# A nanobody against S-adenosylmethionine decarboxylase

The starting design is a nanobody that lies across the strands of S-adenosylmethionine decarboxylase proenzyme from a Chloroflexota bacterium. Every structure and outcome here is computed, and none comes from a laboratory measurement.

Target sequence: MHLIIDGYHADSKKISDKSVVYDFLNKHPKEIEMTKLIEPQVYVYRGEKKQDWGISGFVLIAESHISVHTFPDRGYINIDIFSCKNFDITKSEKQVKKIFNINQIKSVVIDRGIDFEDPEEMMREMSNSRTNLSAQVMSNKEKKSGYTND

Starting nanobody: QVQLVESGGGLVQAGGSLRLSCAASGRTFGILFMGWFRQAPGKEREFVAAIIDLTGSTYYADSVKGRFTISRDNAKNTVYLQMNSLKPEDTAVYYCAALAPEGRGGRPSTYLYWGQGTQVTVSS

This is the structural model for those sequences.
């Protein structure tokens, strides 16, 4: 099961705080009945565009993961929750909204192992929806910007 | 999209050594993590080792600590698993994994990519 959350007008103090992101990644695996494989990895991302700085983090859970990317100057946060097990989507959305004080959430749910009416189209939709971030991450690396551990 | 190709598997006697390689290709920019998982017959896939792209920090499952070493060649987008002091319990299909952006549109989403696996068999 794969839950993708886009959060808008999030609390800039919450989403600029590494400890808030770390705590979410450290505790949420247990909330979805999964065990962490590594300690959460949380970094400050600084790009050439000042307003694109933020916190990026992830944690591995079995053969899946949870990731967080924040853009405090834009009030935006993205969260991916991938699990080989089903989990309570509504509970995860409520917890994320509360933890990061998010005004508006948009989400997509993909259920692994269940037939999609058009799996190829769904995979194309997911791939297309992530292309802008991938291009932006690659552009930042080309300009010698990227994630930091400070 | 990221493609992962494992190599270096094979048959080895207990106490021996083997080196696995995983080459990443495609959209390899922004890889956050590369690592190894394994699956023995009739068992669930389990974590073996990981290396974090930004820091080079390494993590190991308790069952392989001190015997296995993960390393990375950034110039070739290749991760290696050096397996020493191999035991029959290490017999499994070993899978390479990478955490990287798959993104479409304006969403900063990441995906865990998998290789096809390489068989490691340790005989007594």

Numbering is sequential along each chain, with no antibody scheme. The binder's CDR3 runs over the target's polar strand residues, with Thr110 hydrogen bonding to target His65, Ser67 and Asp80, and Arg107 forming a salt bridge with target Asp6. Binder Leu32, Phe33, Ile52 and Leu99 gather around target Phe58. The nanobody's framework also contributes, pairing Arg45 with target Glu63.

All mutations are in the binder. Each candidate is built from and compared with the reference, the best design so far.

## CDR3 and CDR1 on the target's strands

What happens when CDR3 takes p.Gly103Leu, p.Pro108Leu and p.Thr110Ser?

Prediction: The candidate ranks about level, and the reference stays. Leu108 keeps proline's packing on target His69 and Phe71, loses target Tyr76, and makes a backbone hydrogen bond to target Asn78. Ser110 trades bonds to target Ser67 and Asp80 for one to His69, while position 103 finds no steady partner. Gains and losses may cancel.

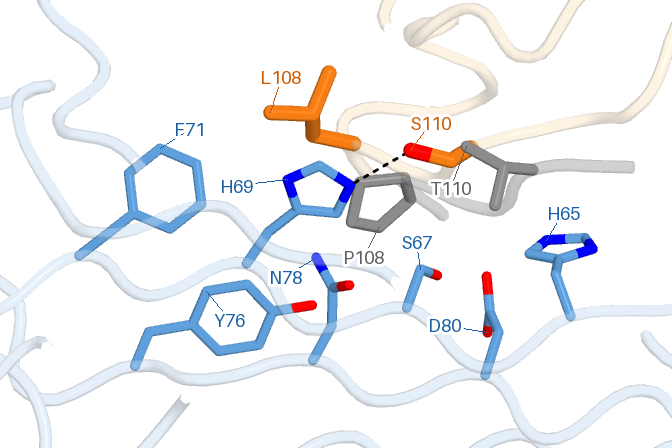
Mutations p.Pro108Leu and p.Thr110Ser with target His65, His69 and Asn78, old side chains in gray, new ones in orange and target residues in blue. Each close-up shows one of several predicted models, with close polar atoms joined by dashes; the discussion ignores those that don't recur across predictions.

How does p.Thr110Ser fare alongside p.Leu32Met in CDR1?

Prediction: The calculation has no real preference, so neither is kept. Flexible Met32 still covers target Phe58 but exchanges target Tyr147 for Tyr43. Ser110 bonds as in the previous candidate, and the shifted pose loses the salt bridge to target Glu63.

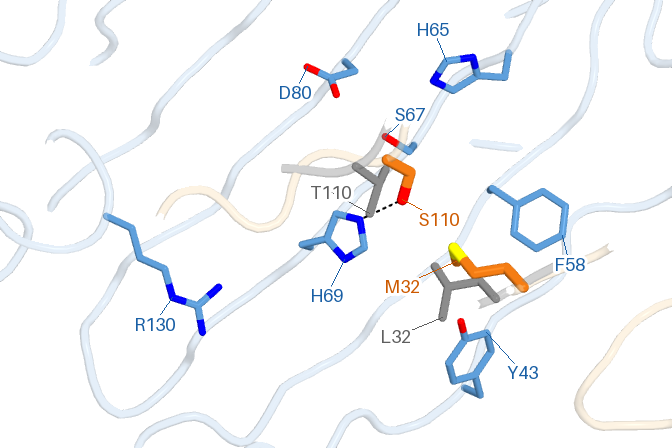
Mutations p.Thr110Ser and p.Leu32Met with target Tyr43, Phe58, His65 and His69.

What if p.Leu32Met, p.Pro108Leu and p.Thr110Ser come together?

Prediction: This candidate ranks better and becomes the reference. Met32 packs on target Phe58, Leu108 lies on target His69 and Phe71, and Ser110 retains the backbone bond to target Asp80. Binder residues 107, 109 and 111 now reach Arg130 in a target helix. Only Leu108 separates this candidate from the previous one, so it appears to help in this setting, perhaps by relaxing proline's constraint on the loop.

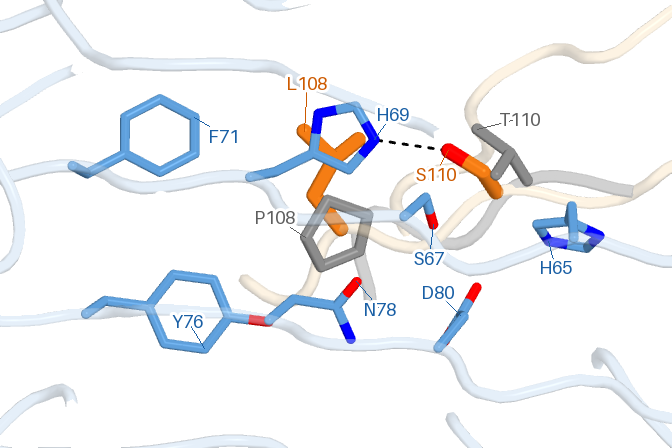
Mutations p.Pro108Leu and p.Thr110Ser with target His65, His69, Phe71 and Asp80.

## Along the CDR3 loop

What does p.Ser109Val do to this reference?

Prediction: A weaker binder is expected, and serine stays. Valine has no hydroxyl to maintain the hydrogen bond to target Arg130, and packs on target Ile4 and Asp80 instead. Binder Leu108 also leaves target Phe71, so the new packing apparently fails to cover the losses.

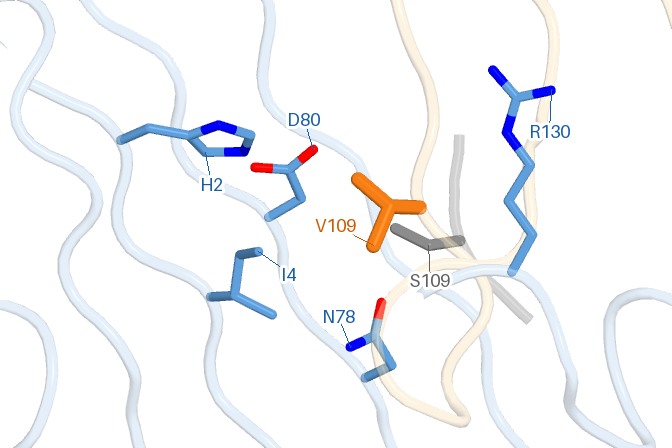
Mutation p.Ser109Val with target Ile4, Asp80 and Arg130.

How does the loop respond to p.Gly105Met?

Prediction: The calculation disfavors it, and it is dropped. Glycine only grazes target Ser134, and methionine gains no lasting contact. Binder Tyr111 loses its bond to target Arg130, suggesting that the larger residue disturbs the loop.

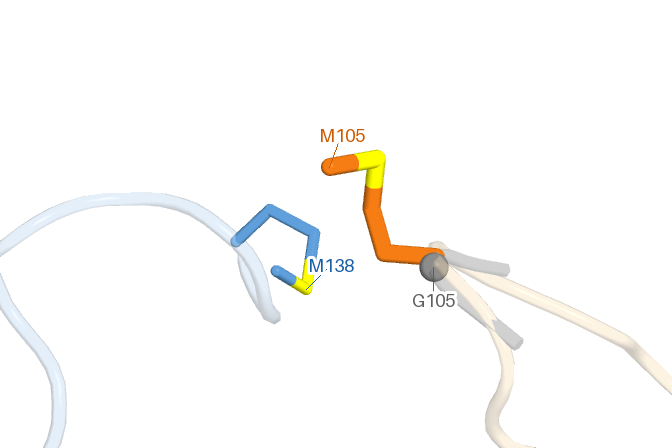
Mutation p.Gly105Met with target Met138, the old binder laid onto the new pose.

What comes of p.Ser110Thr with p.Tyr113Trp?

Prediction: The pair is favored, and both enter the reference. Thr110 keeps serine's bonds to target His65, His69 and Asp80 and adds packing on target Ser67, plausibly through its methyl group. Tyr113 only brushes target Met123, and Trp113 has no steady contact. Binder Ser109 leaves target Arg130 and now bonds to target Asp80. This comparison alone cannot divide the credit.

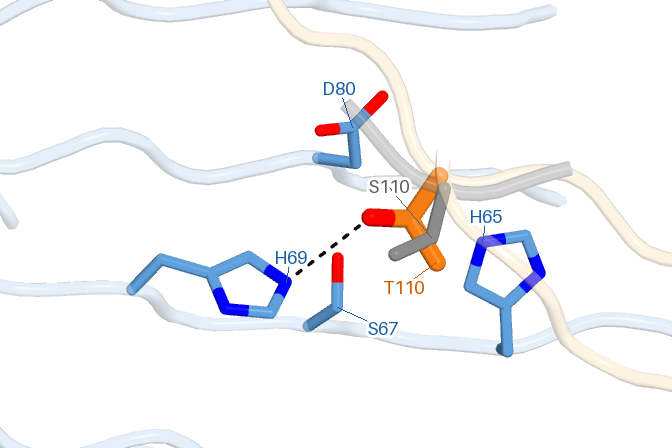
Mutation p.Ser110Thr with target His65, Ser67, His69 and Asp80, the old binder laid onto the new pose.

## Positions across the CDRs

How do p.Phe29Arg in CDR1 and p.Leu99Thr and p.Ser109Asn in CDR3 fare?

Prediction: The candidate ranks far worse and is discarded. It has no reliable pose, so new contacts cannot be read. In the reference, Phe29 has no steady partner, Leu99 packs on target Phe58 and His65, and Ser109 bonds to target Asp80. Shortening the leucine could uncover those rings, but any of the three mutations may be responsible.

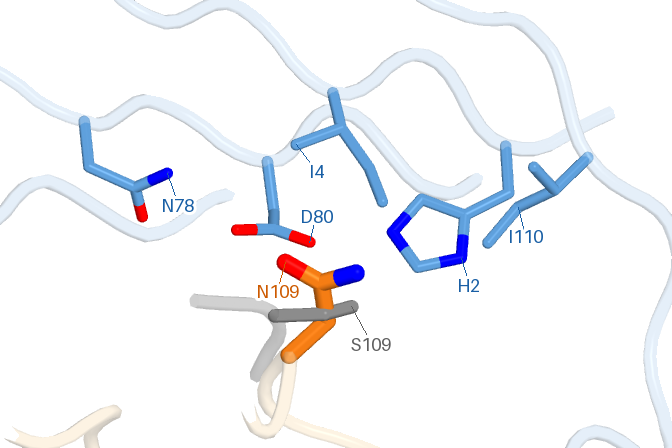
Mutation p.Ser109Asn with target Ile4, Asn78 and Asp80, the variant laid onto the earlier design's pose.

What about one mutation in each CDR, p.Gly30Tyr, p.Tyr59Gly and p.Gly105Asp?

Prediction: Binding is expected to weaken, so the reference holds. Glycine at 59 gives up tyrosine's packing on target Ile38, Glu39 and Gln41, along with the hydrogen bond to Gln41. Tyr30 finds no steady partner, and Asp105 merely skims target Ser134. The nanobody adopts a different pose, which makes the cause hard to assign.

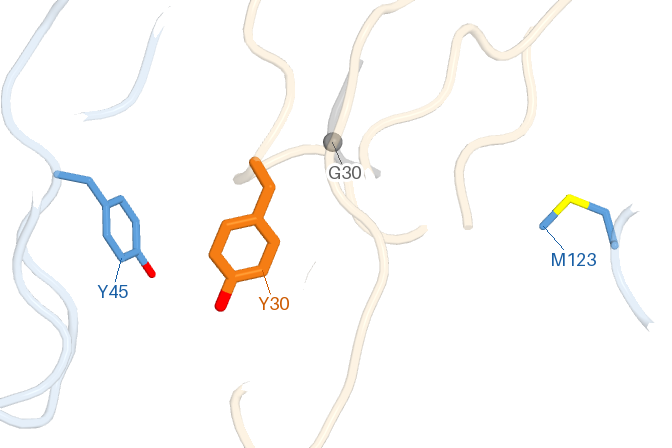
Mutation p.Gly30Tyr with target Tyr45 and Met123.

What follows from p.Gly26Tyr in CDR1 with p.Arg107His and p.Tyr111Ser in CDR3?

Prediction: The calculation strongly disfavors the set, and none is kept. Shorter, mostly neutral His107 replaces the salt bridge to target Asp6 with a hydrogen bond and packing. Ser111 bonds to target Arg112 but loses tyrosine's packing on target His2 and Phe82. Position 26 stays out of steady contact, so the lost charge and ring are the likelier causes.

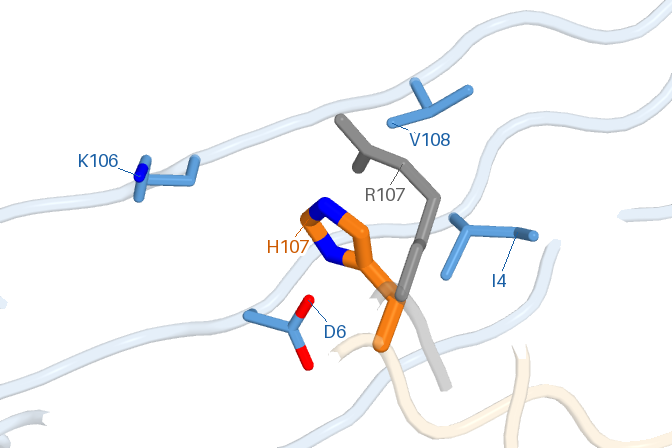
Mutation p.Arg107His with target Ile4, Asp6 and Val108, the old binder laid onto the new pose.

Where do p.Phe29Ser, p.Gly103Leu and p.Leu108Ser leave the design?

Prediction: A much weaker binder is expected, and the reference is unchanged. Ser108 keeps the backbone bond to target Asn78 but loses leucine's packing on target His69, Asn78 and Met126. Ser29 meets target Glu142, while Leu103 only grazes target residues 128 to 131. The loss of hydrophobic bulk at 108 is a plausible cause, though it is not isolated.

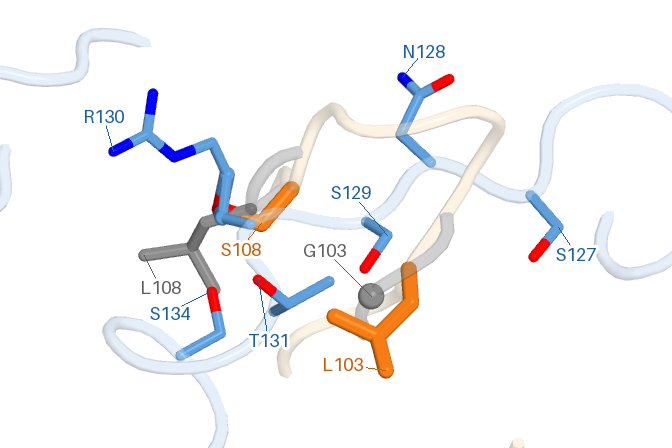
Mutations p.Leu108Ser and p.Gly103Leu with target Ser127, Arg130 and Thr131, the old binder laid onto the new pose.

And p.Tyr59Met in CDR2 with p.Leu99Gln and p.Leu112Tyr in CDR3?

Prediction: This set ranks far worse and is set aside. No dependable pose emerges. Methionine cannot supply tyrosine's hydroxyl for target Gln41, and glutamine puts a polar group where leucine covers target Phe58 and His65. Tyrosine adds bulk where Leu112 lightly touches target residues 63 to 65. Each is a possible cost.

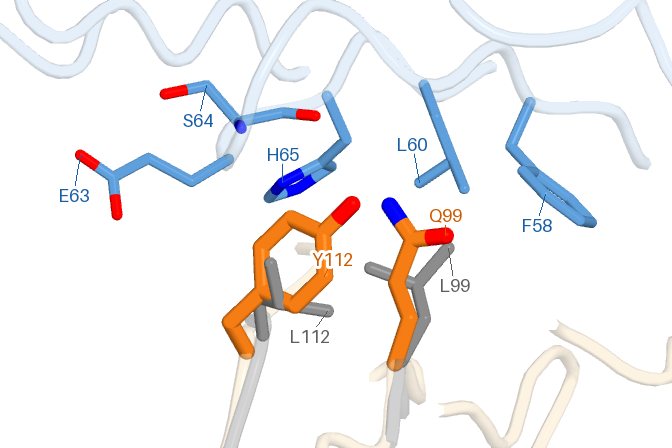
Mutations p.Leu112Tyr and p.Leu99Gln with target Phe58, Glu63 and His65, the variant laid onto the earlier design's pose.

## Binder position 110 and the target's histidines

What does p.Thr110Ser do on its own?

Prediction: It is strongly disfavored, so threonine stays. Serine retains the hydrogen bonds and adds one to target Ser67, but no longer packs on that residue. Binder Leu108 moves from target Asn78 toward Phe71, and binder Tyr111 leaves target His2. Threonine's methyl group may help seat the loop, which points to Thr110 as the source of the earlier gain alongside Trp113. Serine's tolerance in the first candidates suggests that the cost depends on its surroundings.

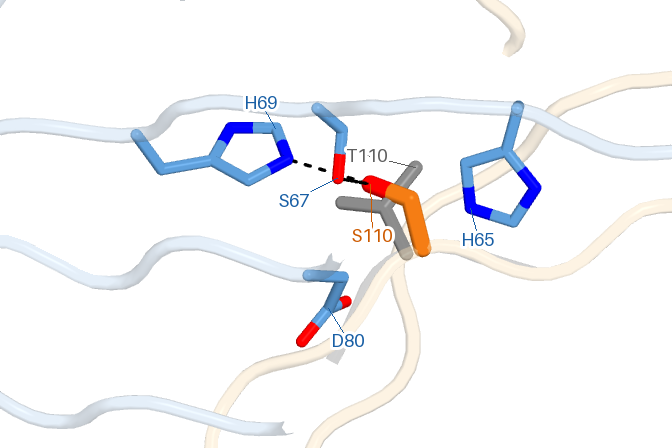
Mutation p.Thr110Ser with target His65, Ser67, His69 and Asp80, the old binder laid onto the new pose.

How does p.Thr110Asp fare with p.Arg27Tyr in CDR1?

Prediction: The pair ranks far worse and is not carried forward. The pose is too uncertain to give contacts. Arg27 has no steady partner in the reference, whereas Thr110 sits beside target Asp80. Repulsion between two carboxylates is a reasonable guess.

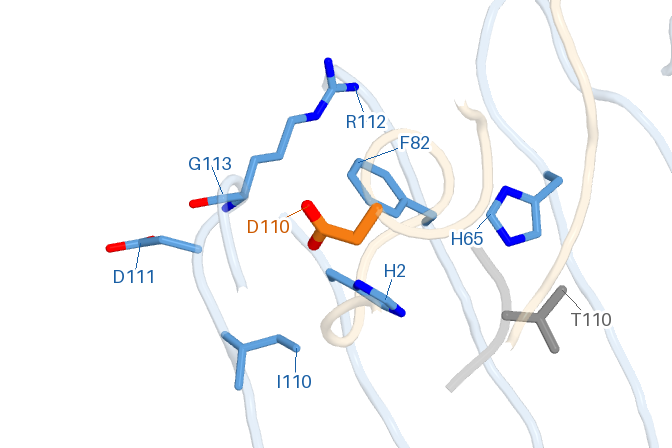
Mutation p.Thr110Asp with target His2, His65 and Arg112, the variant laid onto the earlier design's pose.

## CDR2, CDR3 and the target's loops

What is the effect of p.Tyr59Lys in CDR2?

Prediction: The ranking is essentially unchanged, and tyrosine remains. Lysine loses the bond to target Gln41 but packs on target Leu37 and Ile38, presumably through its long carbon chain. Binder Met32 and Leu54 pick up target Tyr147. The bond to Gln41 therefore seems replaceable.

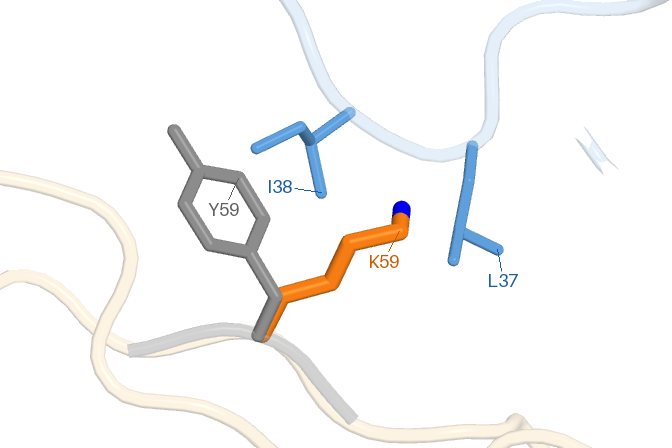
Mutation p.Tyr59Lys with target Leu37 and Ile38, the old binder laid onto the new pose.

What does p.Ser109Val do in a reference carrying Thr110 and Trp113?

Prediction: A stronger binder is expected, and Val109 joins the reference. Serine's bond to target Asp80 gives way to hydrophobic packing on target Ile4 and Phe116. Binder Arg104 gains a salt bridge to target Asp115, while binder Arg107 and Leu108 reach target Pro119 and Arg130, respectively. The same mutation is disfavored in the earlier background, where it costs a bond to target Arg130 and misses Phe116. The seating of the loop probably decides its value.

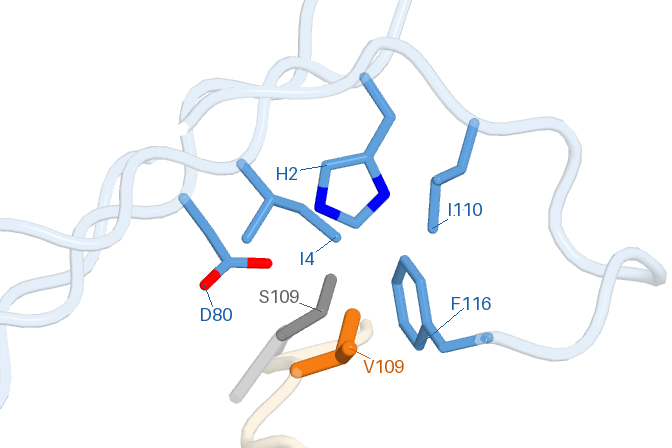
Mutation p.Ser109Val with target Ile4, Asp80 and Phe116.

What results from p.Phe29Ser, p.Leu99Asn and p.Gly106Val?

Prediction: The candidate ranks far worse, leaving the reference in place. Ser29 loses phenylalanine's packing on target Asn132, and Asn99 makes only faint contact with target Phe58 and His65. Val106 engages target Phe71 and Tyr76, whereas glycine lies lightly against the helix around target Met123. Every polar replacement of Leu99 accompanies a large drop, although none is tested alone.

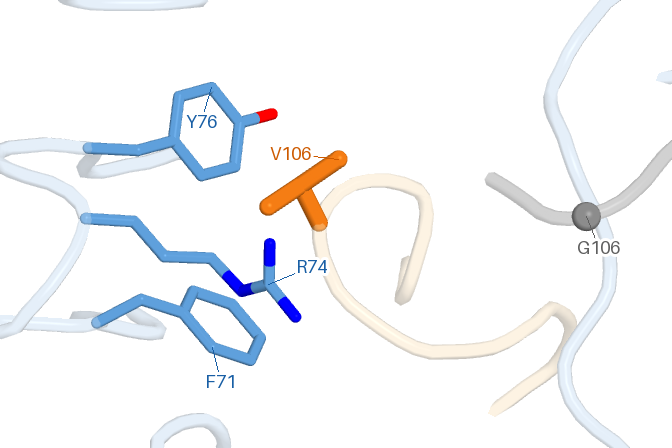
Mutation p.Gly106Val with target Phe71 and Tyr76, the old binder laid onto the new pose.

How do p.Tyr59Val, p.Leu112Glu and p.Trp113Tyr compare?

Prediction: The calculation strongly disfavors them, and all are dropped. Val59 loses target Ile38 and scarcely reaches target Gln41. Glu112 keeps leucine's packing on target Ser64 and adds hydrogen bonds to Ser64 and His65, but brings negative charge near target Glu63. Position 113 still has no steady contact. Binder Phe47 also leaves target Leu37, so lost packing and charge repulsion may outweigh the new bonds.

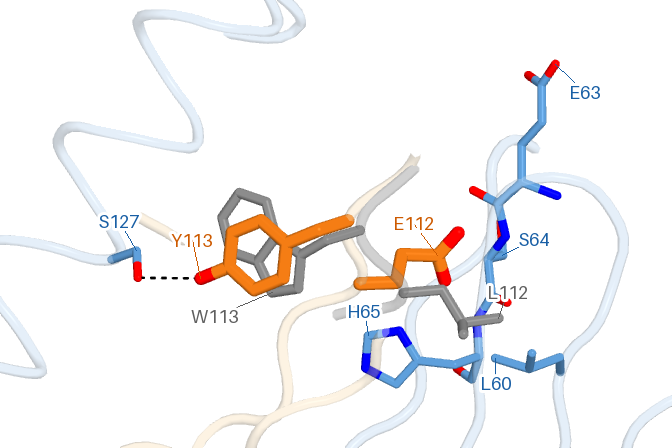
Mutations p.Leu112Glu and p.Trp113Tyr with target Glu63, Ser64 and His65, the old binder laid onto the new pose.

## The whole interface

The best design carries p.Leu32Met, p.Pro108Leu, p.Ser109Val and p.Tyr113Trp, with the original Thr110 restored. It ranks far better than the start, and its predicted interface is confident.

Final nanobody: QVQLVESGGGLVQAGGSLRLSCAASGRTFGIMFMGWFRQAPGKEREFVAAIIDLTGSTYYADSVKGRFTISRDNAKNTVYLQMNSLKPEDTAVYYCAALAPEGRGGRLVTYLWWGQGTQVTVSS

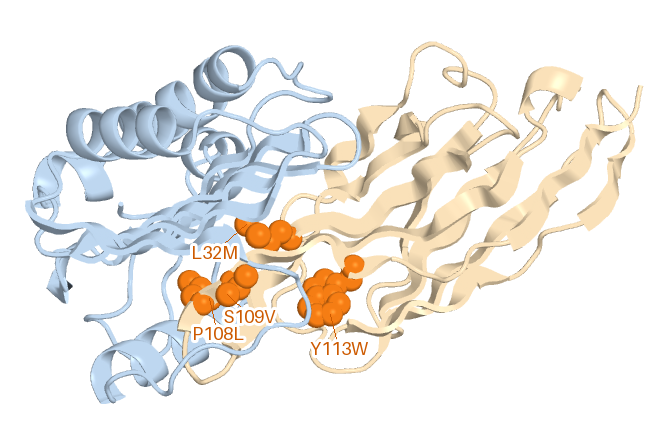
The final complex, with the target in pale blue, the binder in pale orange and side chains that differ from the start as orange spheres.

The predictions favor a CDR3 that combines hydrogen bonding with close packing on the target's strands. The clearest preference is for threonine at binder position 110, amid target His65, Ser67, His69 and Asp80. With it in place, valine at 109 suits target Ile4 and Phe116. Leucine at 108 covers target His69 and Asn78, and binder Arg107 and Arg104 complement target Asp6 and Asp115.

Around target Phe58, the favored design keeps hydrophobic side chains at binder positions 32, 33 and 99. Binder position 59 accepts tyrosine or lysine against target Ile38, while Trp113 shows no benefit of its own.

The calculation disfavors serine at 110 in the later background and methionine at 105. With less certainty, because the mutations come in groups, it argues against polar residues at 99, small ones at 59, 108 or 111, histidine at 107, and acidic ones at 110 or 112, near the target's own carboxylates.